User: The target is UPF0225 protein Deima_1782, from Bacteria.

Target sequence: MSTFSASTYPPFKPCPCGSGRSYSACCAPRHDGSRPAETAEALMRSRYSAYVLNIEPYIRASWHPDTCPEDLLLNDGTKWLSLKITGTEAGGPDDERGTVSFDAMYHLHGRKRRLRERSEFTRLNGAWVYVDGVIS

Starting minibinder: QGEYYPALFGLSVRQRRRALEVYTAQLLRELKREGRPELFPEEVRRDFPRLDEENLRRVRRVYRRVMRE

Co-folded model of the target and the binder:
Amino acid sequence: MSTFSASTYPPFKPCPCGSGRSYSACCAPRHDGSRPAETAEALMRSRYSAYVLNIEPYIRASWHPDTCPEDLLLNDGTKWLSLKITGTEAGGPDDERGTVSFDAMYHLHGRKRRLRERSEFTRLNGAWVYVDGVIS
Amino acid sequence: QGEYYPALFGLSVRQRRRALEVYTAQLLRELKREGRPELFPEEVRRDFPRLDEENLRRVRRVYRRVMRE
């Protein structure tokens, strides 16, 4: 049996990223490495799903090493509610860089919160990685 | 200083200070709407138990700014 991230998450369930596809058809192949993200948006969705499913190794592996924090904590009580991609700039299959803007809703300590970010992505050794972002 | 524990998706270390300002401003505006701005320090300590002095100064600036709105 594969040691897929989030071994308890059913492959036929809707993907946490909100794409409308099943987990197995959407982010699972990114997480298990069988089909790495082909675009910046696909990487963004896969990273969001990894936060929902607490897959820290994937979050670190998909982060540019120059910007990846050493003190990443995932089990902090955050309950992710939704992700909405609000825009993209470049980041296609043939691009070397791209941005993805998103709006994510979450609960923390009894309060609904919003995270808005314009995230920057680049290729590192052929693979898309997250670099940094601007929060609003 | 890895004491800041973001509930915030996708942030590099560099962005965490901006995120702190955005989060705490949202929190204080909600507390103001509820008529309970005095709860702000307690809720900030709950959400960010390990802020260093520089980040505490940032939070105090957020407090002053939002309370003037």

All structures and binding effects here come from computation rather than measurement.

What happens when the binder takes the substitutions Q1R and L27G?

Expert: Q1 only grazes the target's D71, while L27, in the first helix, packs against the target's R111 and R113. The variant ranks far worse than the start, which remains the baseline. It cannot be placed reliably on the target. Glycine removes packing and tends to loosen helices, a plausible cause, though Q1R may contribute.

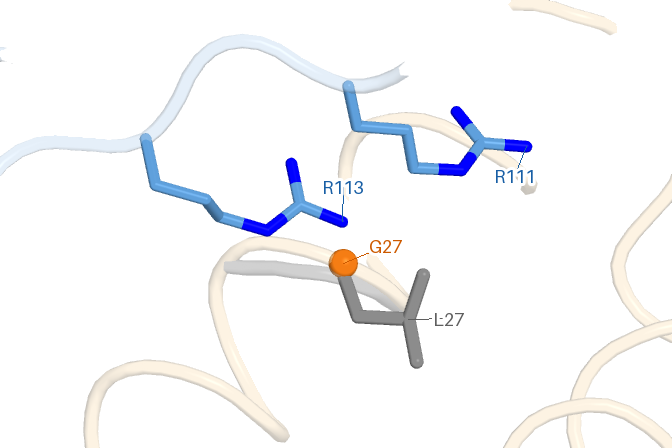
L27G overlaid on the earlier pose near target R111 and R113, with the old side chain gray, the new orange and target residues blue. In every panel, a dashed line is a polar contact in that particular model; the discussion ignores those that don't recur across predictions.

User: What about L11E with L31N?

Expert: L11, in the binder's N-terminal loop, rests on the target's I135, and helical L31 brushes the target's R111. This pair scores far below the baseline, with no dependable binding arrangement. Both substitutions make hydrophobic positions polar, so either target packing or the binder's own fold could suffer.

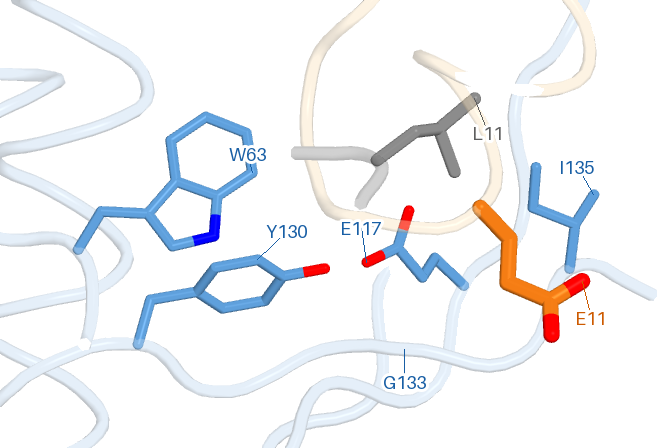
L11E with target W63, E117, Y130, G133 and I135.

User: How do F9G and R18Q fare?

Expert: Loop residue F9 fills a target pocket lined by M44, R47, Y48, Y51, W80, F102 and L115. R18, in the first helix, hardly reaches the target's I135. The design ranks better and becomes the baseline. G9 makes a backbone-to-backbone hydrogen bond with the target's L73, and Q18 bonds to the backbone of I135. Glycine may let the loop settle differently, but the contacts do not fully explain a gain after so much lost packing, and neither substitution can be credited alone.

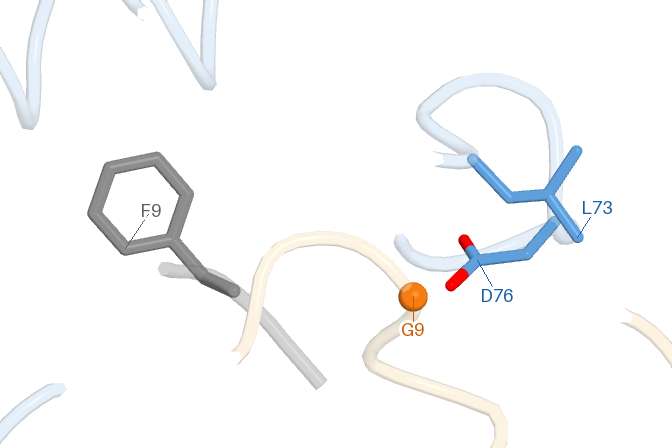
F9G near target L73 and D76, with the old binder overlaid on the new pose.

User: And Q15D?

Expert: Q15, in the first helix, hydrogen-bonds to the target's E117, Y130 and G133 backbone, and packs on G133 and I135. Aspartate ranks worse. D15 holds no stable contact, the binder shifts, and G9 loses its backbone bond. A shorter, negative side chain that cannot donate hydrogen bonds probably suits the neighborhood of the target's E117 poorly.

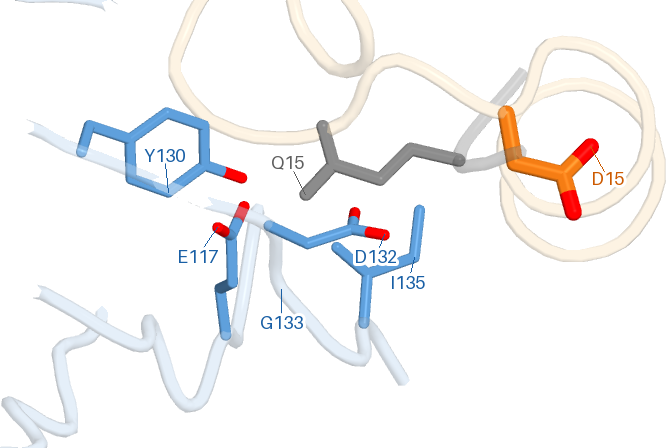
Q15D with target E117, Y130, D132, G133 and I135.

User: What do A7L and G10L do?

Expert: In the loop, A7 touches the target's L108 and bonds through its backbone to T78, while the G10 backbone bonds to the target's Y51. The result is about level with the baseline, which stays. L7 packs on the target's W80 and Y106, and L10 on Y51 and W80. The added hydrophobic contact may simply offset the lost hydrogen bonds.

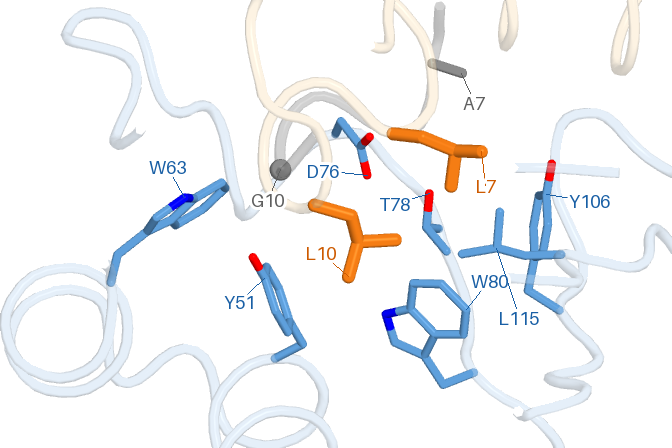
G10L and A7L with target Y51, W63, D76, T78, W80, Y106 and L115.

User: What if L11 becomes asparagine?

Expert: L11N replaces the leucine lying against the target's I135. The ranking is essentially unchanged, and the substitution is not kept. N11 meets the target's P69 as the binder shifts, gaining packing through Y4, P6 and L8 but losing hydrogen bonds from G9, G10 and S12. Leucine seems dispensable here.

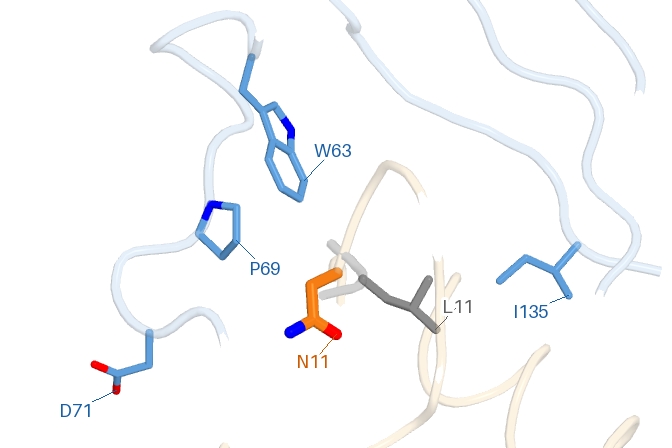
L11N with target W63, P69, D71 and I135.

User: How about Q18F and E34H?

Expert: Q18 bonds to the backbone of the target's I135, and E34, further along the same helix, forms a salt bridge with the target's R111. Together the substitutions rank far worse, and the prediction finds no convincing placement. Phenylalanine cannot supply that hydrogen bond and histidine lacks the negative charge, so either could matter.

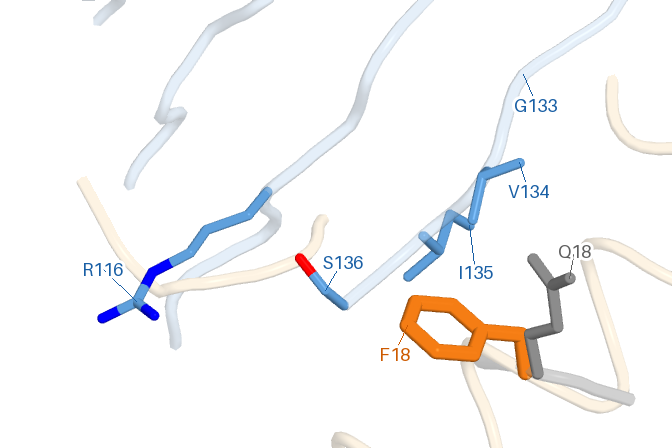
Q18F overlaid on the earlier pose near target R116, G133, V134, I135 and S136.

User: Where do R14L and R46K land?

Expert: R14 forms a salt bridge with the target's D132. R46, in the second helix, leans on the target's H109, close to the like charge of R111. The variant scores below the baseline. L14 has no lasting contact, while K46 stays on H109 and adds a backbone hydrogen bond. The binder shifts and D47 gains a salt bridge to the target's R113, but G9, S12 and Q15 lose hydrogen bonds. Losing the charge pair with D132 is a likely cost, though it is not isolated.

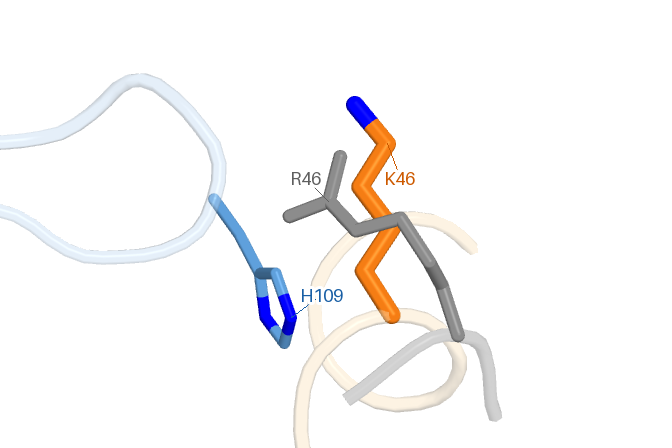
R46K beside target H109.

User: What comes of G10K with E34W?

Expert: The G10 backbone bonds to the target's Y51, and E34 pairs with the target's R111. Far worse is how this design ranks, and its position on the target is uncertain. Position 10 accepted leucine alongside A7L, so size alone is an unlikely cause. A charge beside the aromatic pocket, or the tryptophan at 34, could be responsible.

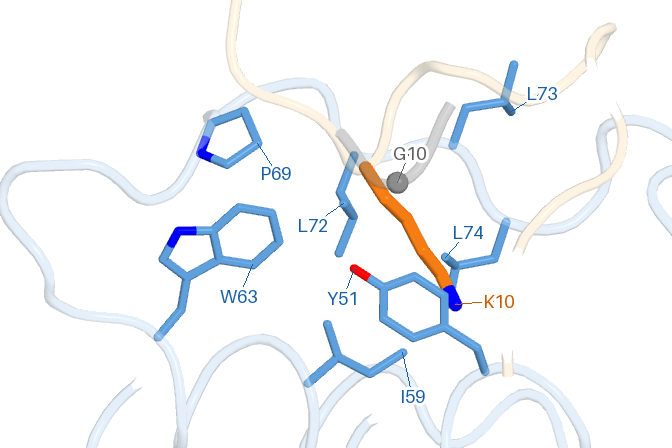
G10K overlaid on the earlier pose near target Y51, W63, L72, L73 and L74.

User: And Q26H by itself?

Expert: Q26, in the first helix, hydrogen-bonds to the backbone of the target's R114. Histidine scores below the baseline. It only skims the target's R113 and S136, and the binder's L11 and Y23 lose packing. The rigid ring probably cannot reach the strand backbone as flexible glutamine does.

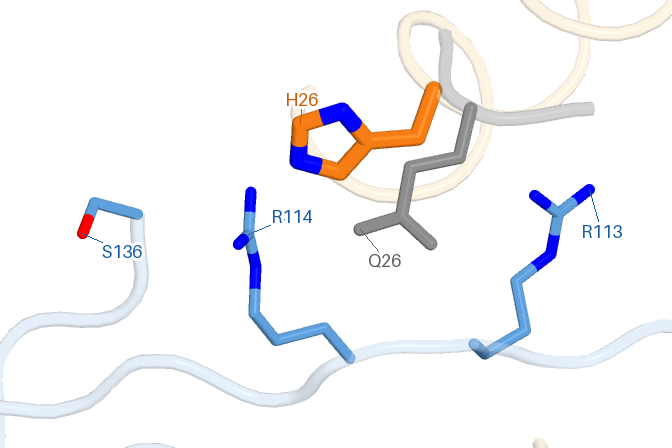
Q26H with target R113, R114 and S136.

User: What about Q15H and E30G?

Expert: Q15 bonds to the target's E117, Y130 and G133, while E30 forms salt bridges with the target's R111 and R113. The pair ranks far worse, leaving no trustworthy model of the complex. Two sets of polar contacts are disturbed and a glycine enters the helix, so the cause cannot be narrowed down.

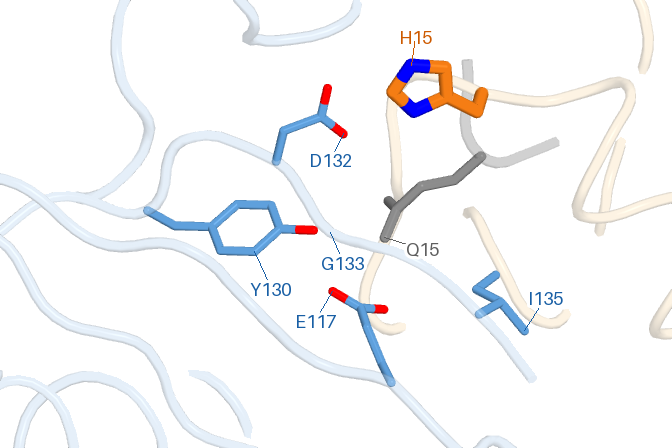
Q15H with target E117, Y130, D132, G133 and I135.

User: How does the loop respond to L8F and L11G?

Expert: L8 bonds through its backbone to the target's D76, and L11 packs on the target's I135. This step scores above the baseline, and both substitutions carry forward. F8 settles among the target's M44, Y48, Y51, W80, F102 and L115, the pocket F9 once occupied. G11 just grazes the target's W63 and P69, and S12 and Q15 give up some contacts. Refilling the pocket probably helps, perhaps aided by glycine's flexibility, but their shares are unknown.

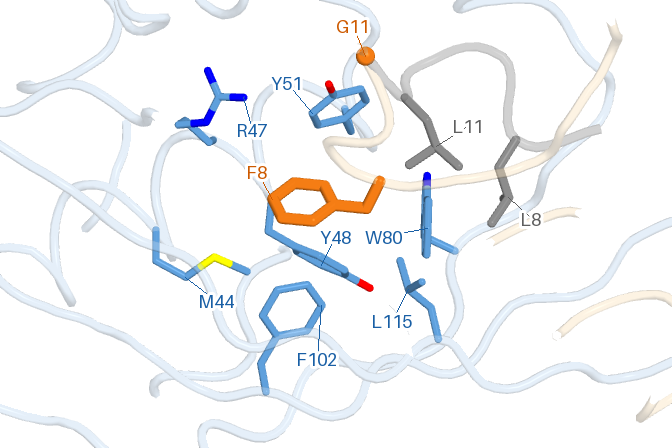
L8F and L11G near target M44, Y48, Y51, W80, F102 and L115, with the old binder overlaid on the new pose.

User: What does D47N do?

Expert: D47, in the second helix, rests against the target's H109. With asparagine, the design ranks far worse. N47 keeps that packing and even adds a hydrogen bond to H109, so direct contacts do not explain the drop. The negative charge may matter near the target's R111 and R113.

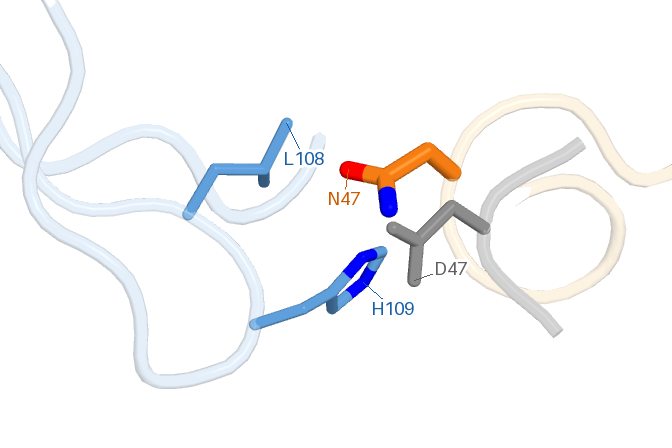
D47N with target L108 and H109.

User: And Y4E together with E30L?

Expert: Y4, in the loop, packs on the target's L108, and E30 bridges the target's R111 and R113. The combination scores far below the baseline. E4 finds no regular partner, and L30 merely packs on R111. The binder's R16 also loses its salt bridge to the target's D71. Leucine cannot balance the arginines' charge, a likely cost, although the missing tyrosine may count too.

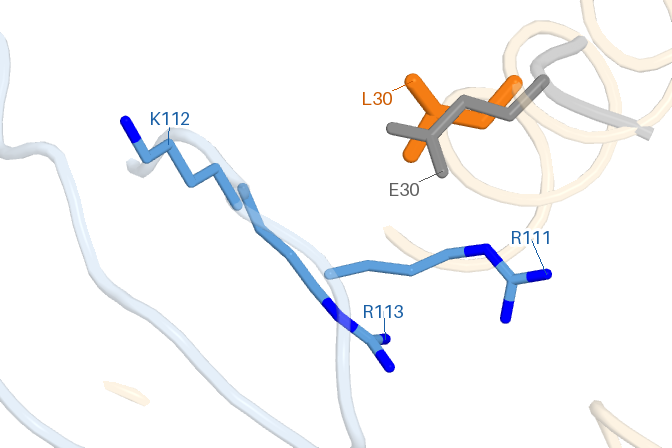
E30L with target R111, K112 and R113.

User: How do F8Y and L27V compare?

Expert: F8 sits in the hydrophobic pocket, and L27 lies against the target's R111. These substitutions rank far worse. Y8 retains only the target's Y51, F102 and L115, and V27 scarcely reaches the target's R113. The hydroxyl may fit the pocket badly, while valine is shorter and less suited to helices. Either could explain the result.

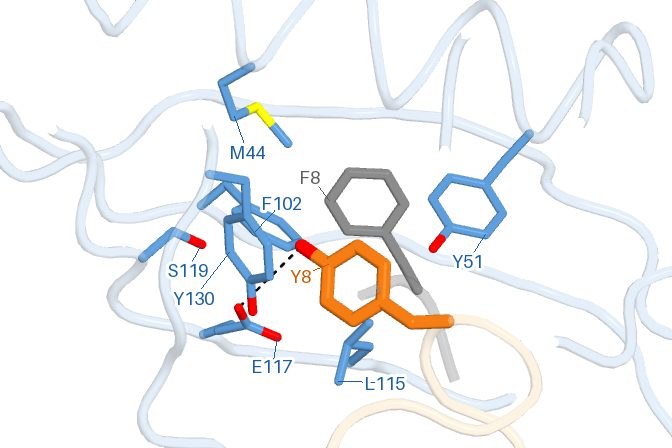
F8Y with target M44, Y51, F102, L115, E117, S119 and Y130.

User: What about F8Q?

Expert: Here the only change is to the ring that contacts the target's M44, Y48, Y51, W80, F102 and L115. The variant ranks worse. Q8 packs on F102 alone, suggesting that this pocket prefers a large nonpolar side chain to a polar amide.

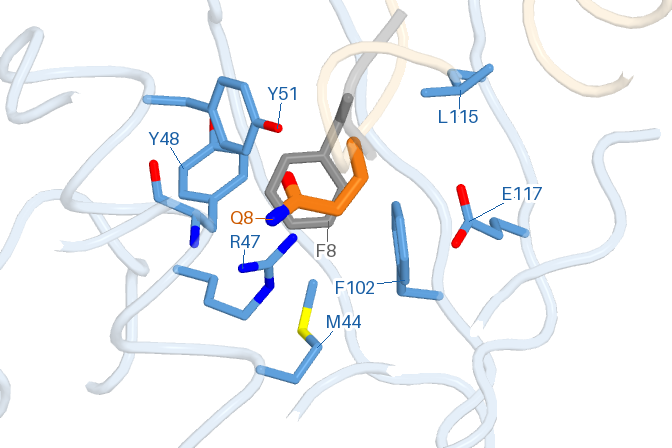
F8Q with target M44, R47, Y48, Y51, F102, L115 and E117.

User: What happens with E34N?

Expert: In the current baseline, E34 no longer has a consistent target partner. Asparagine scores above it and is kept. N34 has no stable contact either, but the binder's Y23 gains a hydrogen bond to the target's R111. The benefit may be indirect, perhaps from freeing that arginine. The earlier drops with histidine and tryptophan involved second substitutions and a different baseline.

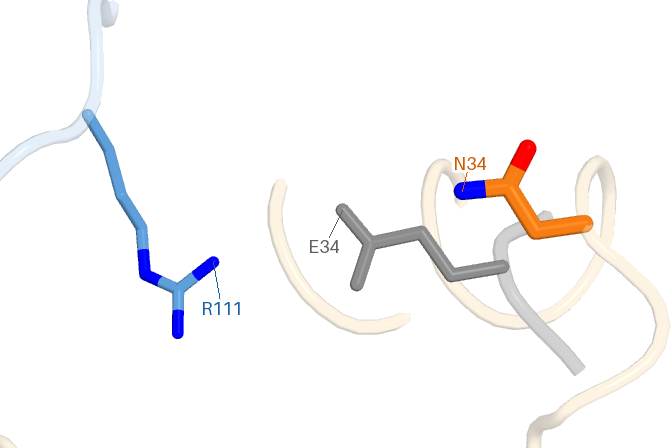
E34N near target R111.

User: And V22I?

Expert: V22, in the first helix, packs on the target's S136. Isoleucine ranks worse, so valine stays. I22 touches both I135 and S136, but the binder's R16 loses a hydrogen bond to the backbone of the target's D71. The extra bulk may nudge the helix, though the contacts leave this unsettled.

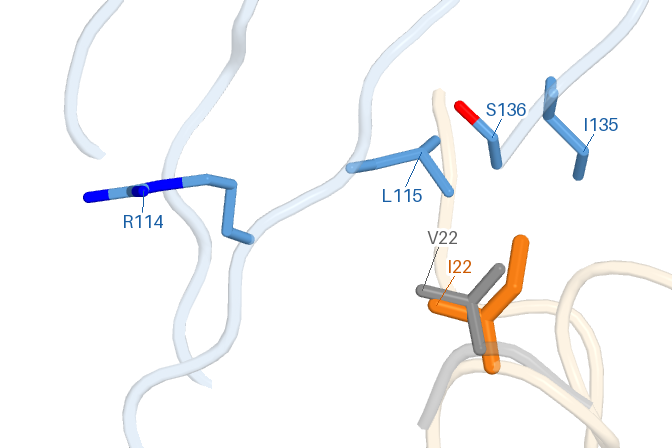
V22I with target R114, L115, I135 and S136.

User: Which design is best overall?

Expert: The one carrying L8F, F9G, L11G, R18Q and E34N, which ranks far better than the start and has a confidently predicted interface.

Final sequence: QGEYYPAFGGGSVRQRRQALEVYTAQLLRELKRNGRPELFPEEVRRDFPRLDEENLRRVRRVYRRVMRE

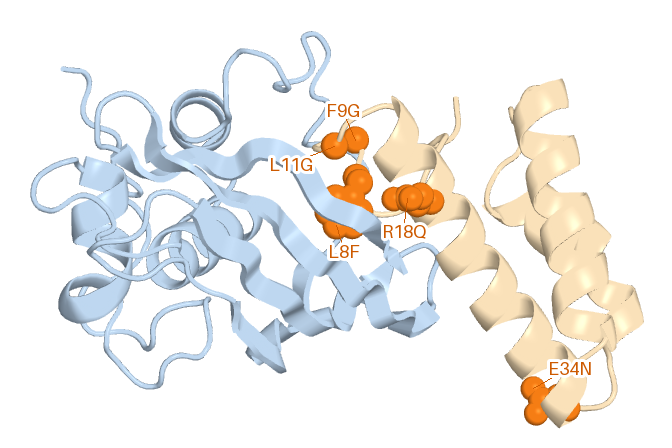
The final complex, with the target pale blue, the binder pale orange and side chains that differ from the start as orange spheres.

User: What does this target want from a binder?

Expert: The predictions favor a flexible loop presenting phenylalanine at position 8. In the final model, F8 packs on the target's W80, L115 and I135, a somewhat different seat than before, while the G9 and G10 backbones bond to the target's L73, D76 and Y51.

Along the first helix, they favor glutamines at 15, 18 and 26, bonding to the target's backbone at G133, I135 and R114. The binder's R14 and R16 pair with the target's D132 and D71. Valine suits position 22, and Y23 and L27 pack against the target's region around R111. Acidic E30, E43 and D47 complement the target's R111 and R113, whereas position 34 does better as neutral asparagine.

The clearest things to avoid are neutralizing D47, putting glutamine at 8, aspartate at 15 or histidine at 26, and enlarging V22. Evidence against changing R14, Q18, L27 or E30 is weaker, because it comes from paired substitutions.